Mutating an antibody Fv against a Clostridium YokE-like PH domain-containing protein

The target was a YokE-like PH domain-containing protein from Clostridium, possibly just one domain of it: MLTKVEKLLEISKKGFESNEEIVHYIYGAYEKVFNGKSTLRTGILIATNKKIRFCSKRFFTVFNDVVEYEDLYNVELSQEKFGDKVFIHCKKQSCSMRFVEDQNLIKFVDFIKENKGKRKQQLKD

The starting Fv, with heavy (HC) and light (LC) chains each numbered sequentially, was: VH: QVQLVQSGAEVKKPGASVKVSCKAFGYSFNFRSIHWVRQAPGQGLEWVGWIRPRTGRTNYAQKFQGRVTMTRDTSISTAYMELSRLRSDDTAVYYCARLEAADLKLDIWGQGTMVTVSS VL: DIQMTQSPSSVSASVGDRVTIACRASESIYDFLNWYQQRPGKAPQLLIYAADELASGVPSRFSGSGSGTDFTLTINSLQPEDFATYYCQQNWGPHTTFGGGTKLEIK

Predicted starting complex, target first:
């Protein structure tokens, strides 16, 4: 029997590139802000060796999003009333994960900081 | 099995204090907030406050500011709620509940601790 | 604080009936609305989270809907074990608040 997180990981893997592997992931509320309005979706944010992926599912609808490491120029970790917030600064459109209570959070943040700005050919296979 | 187990019933006089414990099993205690919620006989649910076990940070409902103290002992995965200067209208069942932060939900509840305040 | 207004305060219904309970938040809480079931003498149990997601082990006759400020819990084909009080609740605001509860009684 798969947990919600395990199910989301399986869904996300269907869109993986060749030799793309999960390195770290966190569970929380994925927030994007457009014209002062927020959208929030609870799901998993996955750091792979190739890119950052978000996956959520609500009933029959799957939502996927991608952040390329090349597009990412800063990552900020801050505390909220419940859990932590990871703000991912991107050239195109920034995003964040909110309400994160995960013991792997620091490893996740360190990994994406280490890979920020890297082009695809600079990423470790 | 994930569960929260609370201390037993208490009977107190007005003006006294009570300290209720909530021991967590089956999950990483430090990484989930614990909420305290009370229910007077025949009444609805009333939020008292929460504590983050990892940091000890707390937040209390305005009604309880100055009378409630929430603490924890991470070495034994236990949260505590102490309510002072008890009044008869503090008579209630006191529940602890675990917050799952990603969905902002109270997913696991303790069995409740009856606190009776009578002269 | 975000006020949660729940209606009706009580309802009598028969086994097999469809029951609907409403909850309104005083300001938007997005989809972060939870429903709890509390059977007599027992602790509350999570029934629905994120407005419409069933908690583990909850029968499919329960459903939730709504977003923003207006939310609904529906029980299709009421069963004897569904006698309980139902509470909506939010953790979006600075302080947690619950609705006043809806007591469901069988005729």
């Amino acid at each position: 029997m798969l947990t919600k997180v395990e199910k989301l990981l399986e869904i996300s893997k269907k869109g993986f590139e060749s030799n793309e592997e999960i390195v770290h992931y966190i569970y929380g509320a994925y927030e994007k802000v457009f014209n002062g309005k927020s959208t929030l979706r609870t799901g998993i944010l996955i750091a792979t060796n190739k890119k950052i992926r978000f996956c959520s599912k609500r009933f029959f609808t799957v939502f996927n999003d991608v952040v390329e490491y090349e597009d990412l120029y800063n990552v900020e970790l801050s505390q909220e009333k419940f859990g932590d917030k990871v703000f991912i600064h991107c050239k195109k459109q920034s995003c964040s994960m909110r309400f994160v209570e995960d013991q792997n959070l620091i490893k996740f943040v360190d990994f994406i900081k280490e890979n920020k700005g890297k082009r695809k050919q600079q990423l470790k296979d | 099995q994930v569960q929260l187990v609370q201390s037993g019933a208490e009977v107190k006089k007005p003006g006294a204090s009570v300290k209720v414990s909530c021991k967590a099993f089956g999950y990483s205690f430090n990484f989930r907030s614990i909420h305290w919620v009370r229910q007077a006989p025949g009444q609805g649910l009333e939020w008292v406050g929460w504590i983050r076990p990892r940091t000890g940070r707390t937040n209390y409902a305005q009604k309880f500011q100055g009378r409630v103290t929430m603490t924890r002992d991470t070495s034994i995965s236990t949260a505590y709620m102490e309510l002072s200067r008890l009044r008869s209208d503090d008579t209630a069942v006191y529940y602890c509940a675990r917050l799952e932060a990603a969905d902002l939900k109270l997913d696991i509840w303790g069995q409740g601790t009856m606190v009776t305040v009578s002269s | 604080d975000i006020q949660m207004t729940q209606s009706p305060s009580s309802v009598s219904a028969s086994v097999g009936d469809r029951v609907t309970i409403a909850c309104r938040a005083s300001e938007s809480i997005y989809d972060f609305l939870n429903w709890y079931q509390q059977r007599p003498g027992k602790a509350p149990q999570l029934l629905i989270y994120a407005a419409d997601e069933l908690a583990s082990g909850v029968p499919s006759r329960f459903s939730g809907s709504g977003s923003g400020t207006d939310f609904t819990l529906t029980i299709n084909s009421l069963q004897p074990e569904d006698f309980a009080t139902y509470y909506c609740q939010q953790n979006w605001g600075p302080h947690t608040t619950f609705g006043g509860g809806t007591k469901l009684e069988i005729k």

All structures and binding outcomes here came from computed predictions, not measurements.

Step 1 evaluated HC L99M with LC E53Q and N91A, and the result was a tighter predicted binder than the starting design. HC Met99 lay against target Phe82 as the leucine had, and LC Ala91 kept a backbone hydrogen bond to target Lys81. LC Gln53 gave up a salt bridge to target Arg58. These contacts did not explain the gain, but all three mutations were carried forward.

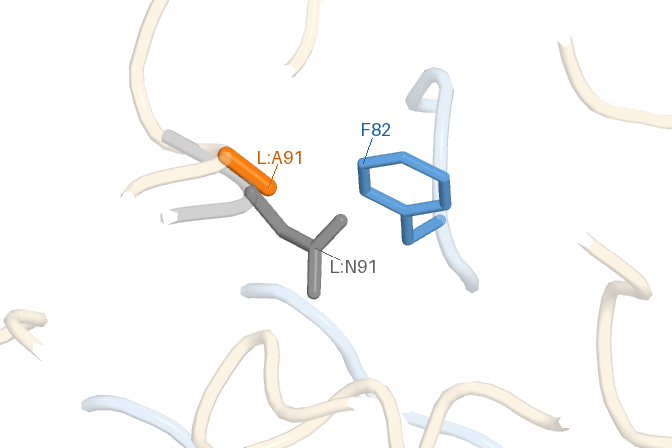
LC N91A is shown with target Phe82, with the old side chain gray, the new one orange and the target blue. Only one of the repeated predictions is pictured each time, with dashes for its possible hydrogen bonds; the text follows the consensus of the predictions, so the two can differ.

With HC S33I, A102N and D103Y in step 2, predicted association deteriorated sharply. HC Ser33 had touched target Phe82, HC Ala102 had rested against target Tyr27, and HC Asp103 had hydrogen-bonded to target Thr42. The variant could not be placed reliably on the target and was dropped. Every replacement was larger, so crowding was a plausible cause.

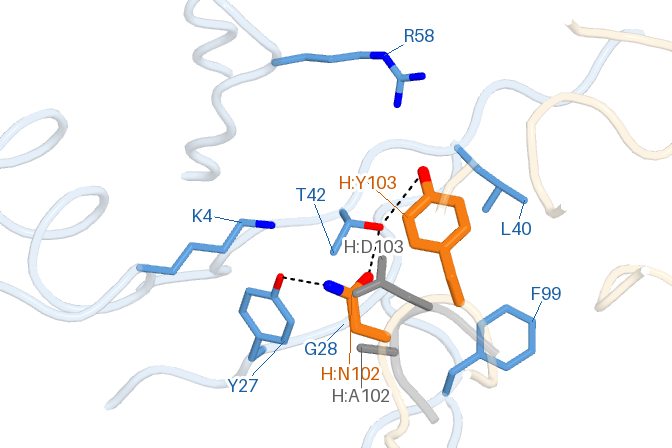
HC A102N and D103Y are shown with target residues including Tyr27, Gly28 and Thr42.

In the model for step 3, HC F31I and D103E with LC Y30F appeared to leave the Fv better at binding. Where HC Asp103 had hydrogen-bonded to target Thr42, the glutamate touched that residue, formed a salt bridge with target Lys4 and hydrogen-bonded to target Tyr27. Its extra methylene probably supplied the reach. HC Ile31 also sat more closely against target Glu101, while LC Phe30 kept the tyrosine's contacts with target Ser38 and Leu40. No single mutation could be credited, and all three were kept.

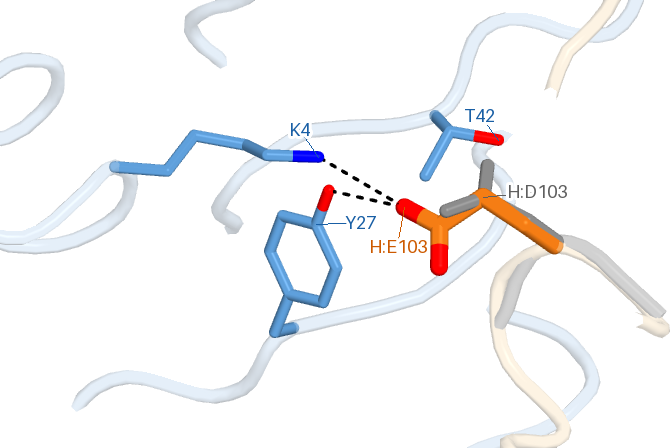
HC D103E is shown with target Lys4, Tyr27 and Thr42.

Step 4 tested HC W50D and LC W92Q, giving a looser predicted binder than the best design so far. HC Asp50 still met target Phe82 but no longer target Lys81. LC Trp92 had covered target Leu40 and Phe99 and made a backbone hydrogen bond to target Lys81, whereas glutamine only grazed Leu40 and Lys81. LC Phe30 gained contact with target Thr39, but the smaller polar replacements probably buried too little hydrophobic surface. Both tryptophans stayed.

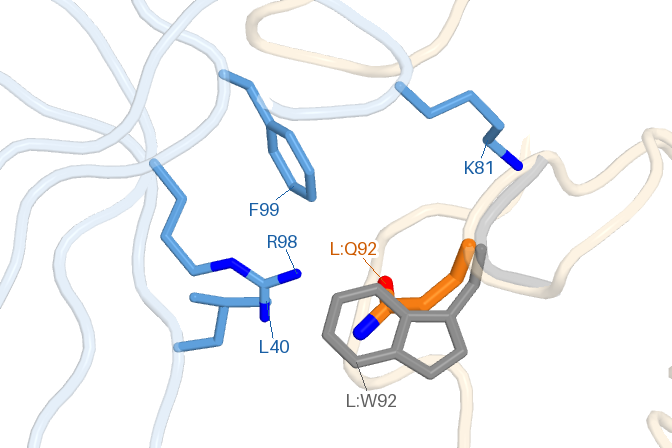
LC W92Q is shown with target Leu40, Lys81, Arg98 and Phe99.

With HC R52Q and K105S in step 5, modelled association seemed to improve, and both were adopted. HC Arg52 had hydrogen-bonded to the backbone of target Glu80, and HC Lys105 had sat near target Lys4. Neither replacement made a lasting contact, so relief of repulsion between the lysines was one possible explanation. Packing shifted too: HC Glu100 met target Tyr27 and HC Ala102 met target Gly28, while HC Glu103 left target Thr42 and LC Asp52 left target Phe59. HC Glu100 also came near the like-charged target Glu101.

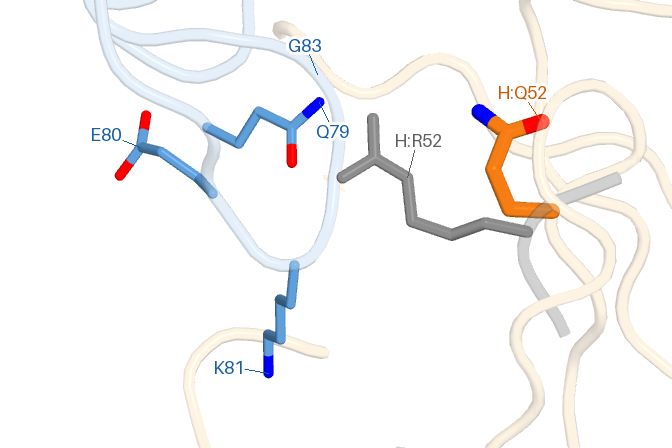
HC R52Q is shown with target Gln79, Glu80, Lys81 and Gly83.

In step 6, HC S28T and LC F30Y left the Fv no better or worse at binding in the model. HC Thr28 lost the serine's hydrogen bond to target Gln103, suggesting that this bond mattered little, and either ring at LC position 30 lay against target Leu40. Neither mutation was kept.

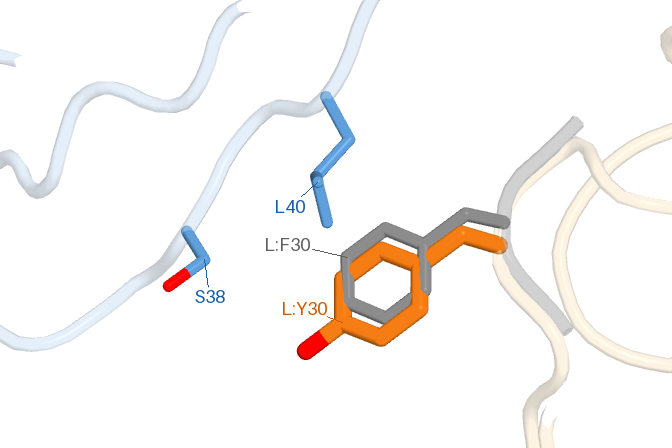
LC F30Y is shown with target Ser38 and Leu40.

Step 7 examined HC S33N and Q52R with LC F30Y, and the variant was predicted to bind about as tightly as the best design so far. HC Asn33 maintained contact with target Phe82, HC Arg52 hydrogen-bonded to the backbone of target Glu80 and Lys81, and LC Tyr30 touched target Ser38 as well as Leu40. The added hydrogen bonds may only have repaid the cost of displacing water. The step 5 design stayed in place.

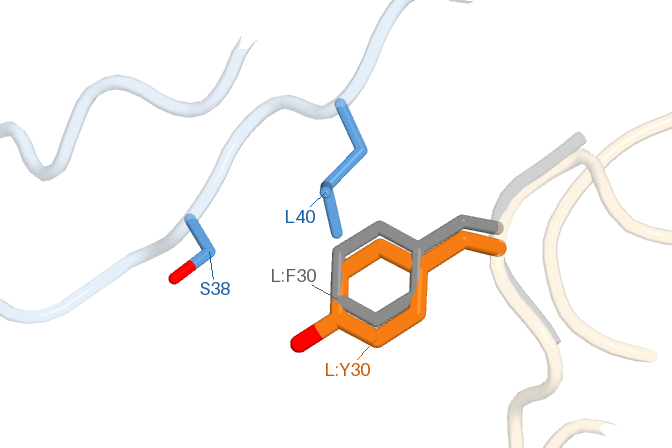
Target Ser38 and Leu40 are drawn beside LC F30Y.

With HC M99F plus LC D31G and W92F in step 8, predicted association fell steeply, and the set was discarded. HC Met99 had contacted target Phe82, LC Asp31 had paired with target Arg58, and LC Trp92 had covered target Leu40 and Phe99. No dependable bound structure emerged, so the lost charge, a more flexible loop and poorly fitting rings all remained possible causes.

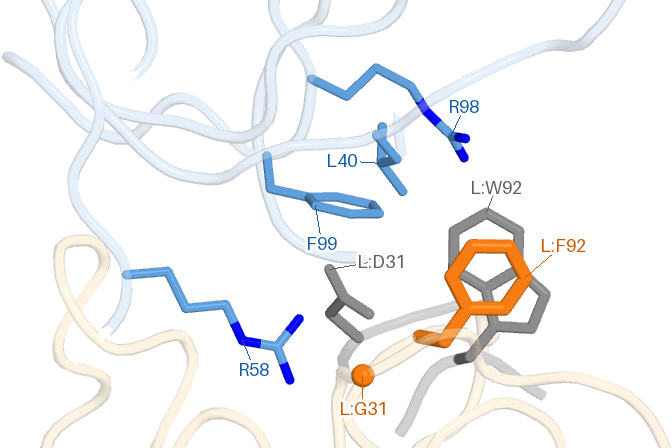
LC W92F and D31G are shown with target Leu40, Arg58, Arg98 and Phe99.

As modelled in step 9, HC I31V and R32Y with LC F30M appeared to make the Fv worse at binding. HC Tyr32 only brushed target Glu101, where arginine had formed a salt bridge. HC Val31 contacted target Glu101 instead of Gln103, and LC Met30 stayed on target Leu40. Hydrogen bonds from the HC Ala101 backbone to target Glu101 and from LC Gln53 to the target Lys57 backbone also disappeared. These polar losses probably contributed, and the mutations were dropped.

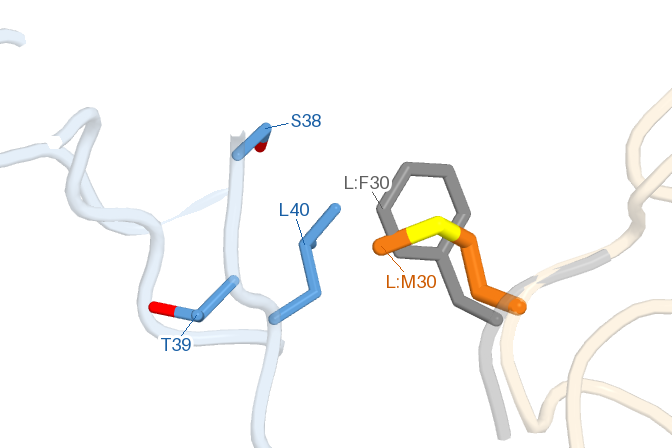
LC F30M is shown with target Ser38, Thr39 and Leu40.

Step 10 assessed HC E103H with LC F32E and A91M, yielding a far looser predicted binder that was not retained. Its position on the target was uncertain, leaving only the old contacts as clues. Histidine removed the negative charge facing target Lys4, and glutamate put a charge where LC Phe32 had covered the hydrophobic target residues Ala29, Leu40 and Phe99. Methionine added bulk where the LC Ala91 backbone had bonded to target Lys81. Any of these could have hurt.

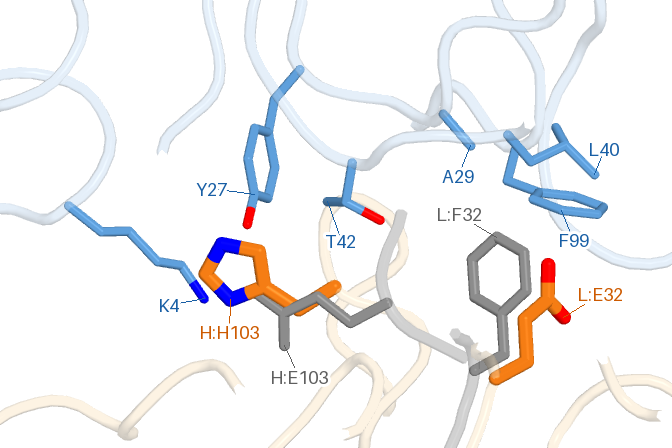
LC F32E and HC E103H are laid onto the earlier design's pose, with target Lys4, Tyr27, Ala29, Leu40, Thr42 and Phe99.

With HC R32H and LC F32L in step 11, computed association seemed to deteriorate. HC His32 offered target Glu101 a hydrogen bond in place of a salt bridge. LC Leu32 reached target Leu40 but not Ala29 or Phe99. Each substitute apparently did only part of the original's job, and a new contact between LC Trp92 and target Arg98 did not seem to compensate. Neither was kept.

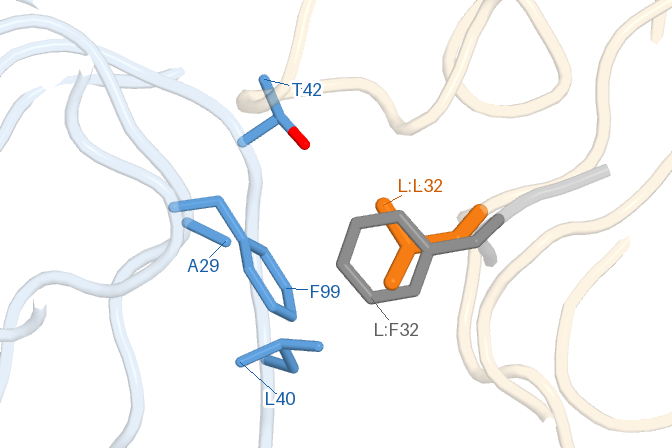
LC F32L is shown with target Ala29, Leu40, Thr42 and Phe99.

In the model for step 12, HC W50V and LC D31W left the Fv much worse at binding, and both were rejected. LC Trp31 lay against target Leu40 and Arg58 but could not replace the aspartate's salt bridge to that arginine. HC Val50 still touched target Phe82, though with a much smaller side chain. Elsewhere, HC Gln52 gained a hydrogen bond to the target Lys81 backbone and HC Ile31 lost target Gln103. The missing charge pair and reduced cover of target Phe82 were plausible causes.

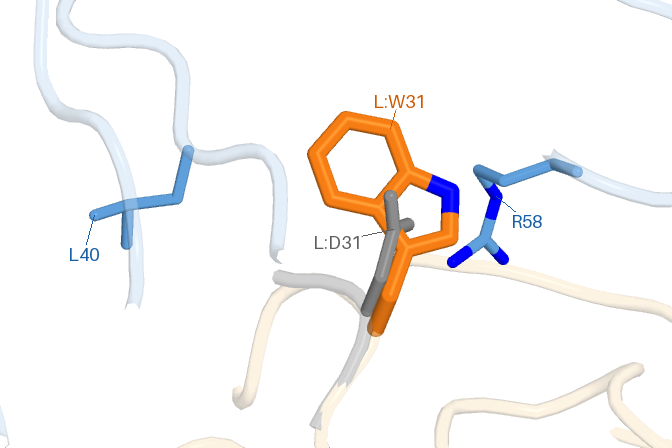
LC D31W is shown with target Leu40 and Arg58.

Step 13 evaluated HC M99L and E100N with LC W92Y, and the predicted binder was far looser than the best design so far. It had no trustworthy bound arrangement and was set aside. HC Leu99 had contacted target Phe82 in the starting design, and HC Asn100 removed a charge near target Glu101, so the size of the drop was hard to explain. Disturbed packing of HC position 100 against target Tyr27, or of LC position 92 against target Leu40 and Phe99, may have contributed.

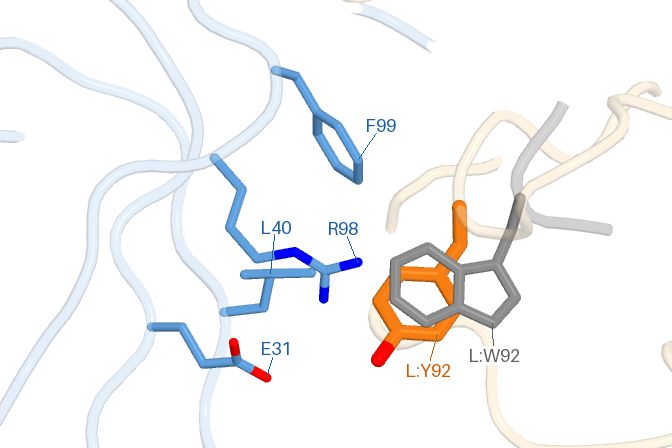
LC W92Y is shown with target Glu31, Leu40, Arg98 and Phe99.

With HC L104P plus LC F32N and A51Y in step 14, predicted association weakened greatly, and no convincing complex emerged. HC Leu104 had spanned target Phe82 and Phe99, LC Phe32 had covered target Ala29, Leu40 and Phe99, and LC Ala51 had only skimmed target Arg58. Proline might have distorted the loop, asparagine reduced hydrophobic cover, or tyrosine crowded its neighbours. None went forward.

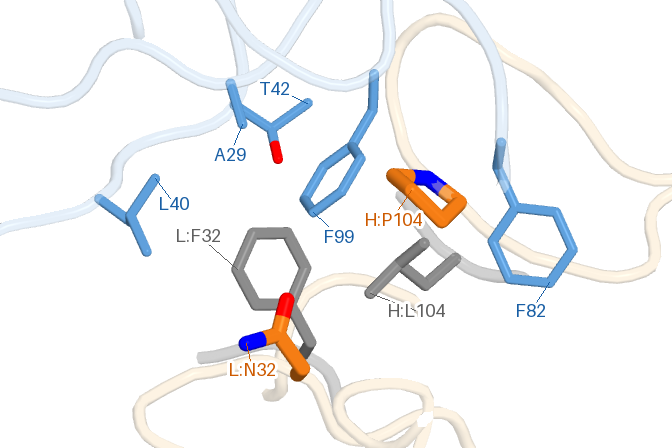
LC F32N and HC L104P are laid onto the earlier design's pose, with target Ala29, Leu40, Thr42, Phe82 and Phe99.

In step 15, HC M99F, E100V and E103L appeared to leave the modelled Fv far worse at binding, and they were not kept. The variant could not be positioned with any certainty. Leucine could not reproduce the bonds from HC Glu103 to target Lys4 and Tyr27, valine changed another contact with that tyrosine, and a rigid ring may have fitted target Phe82 less well than flexible methionine.

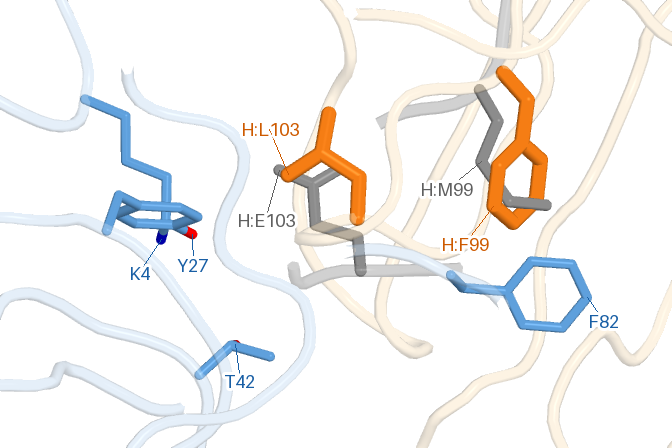
HC E103L and M99F are shown with target Lys4, Tyr27, Thr42 and Phe82.

The best design overall came from step 5 and was predicted to bind far better than the start, with a confidently modelled interface. It carried HC F31I, R52Q, L99M, D103E and K105S, plus LC Y30F, E53Q and N91A: VH: QVQLVQSGAEVKKPGASVKVSCKAFGYSFNIRSIHWVRQAPGQGLEWVGWIQPRTGRTNYAQKFQGRVTMTRDTSISTAYMELSRLRSDDTAVYYCARMEAAELSLDIWGQGTMVTVSS VL: DIQMTQSPSSVSASVGDRVTIACRASESIFDFLNWYQQRPGKAPQLLIYAADQLASGVPSRFSGSGSGTDFTLTINSLQPEDFATYYCQQAWGPHTTFGGGTKLEIK

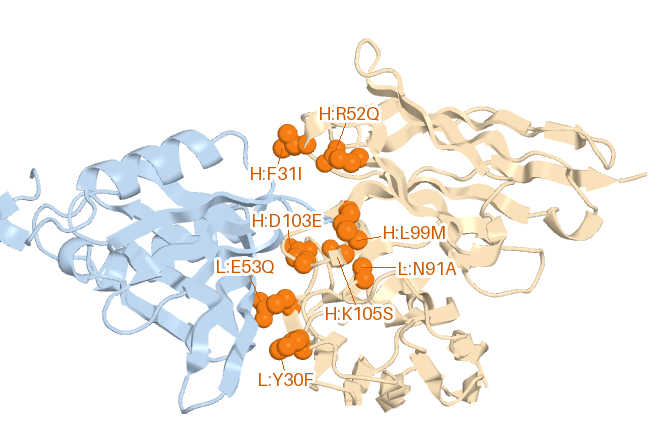
The final complex is shown with the target pale blue, the binder pale orange and the side chains that differ from the start as orange spheres.

Taken together, the predictions favored hydrophobic cover for target Leu40, Phe82 and Phe99. LC Phe32 and Trp92 covered the leucine and Phe99, HC Trp50 and Met99 met target Phe82, and HC Leu104 spanned both rings, with small HC Ala101 and Ala102 bringing the loop backbone close. Around that core they favored complementary charges: HC Arg32 for target Glu101, HC Glu103 for target Lys4, and LC Asp31 for target Arg58. LC position 30 appeared to accept phenylalanine or tyrosine.

Because mutations always came in groups, these preferences remained inferences. The predictions favored designs that avoided shrinking the core aromatics or making them polar, removing those charge pairs, adding bulk at HC position 102, or placing a positive charge beside target Lys4.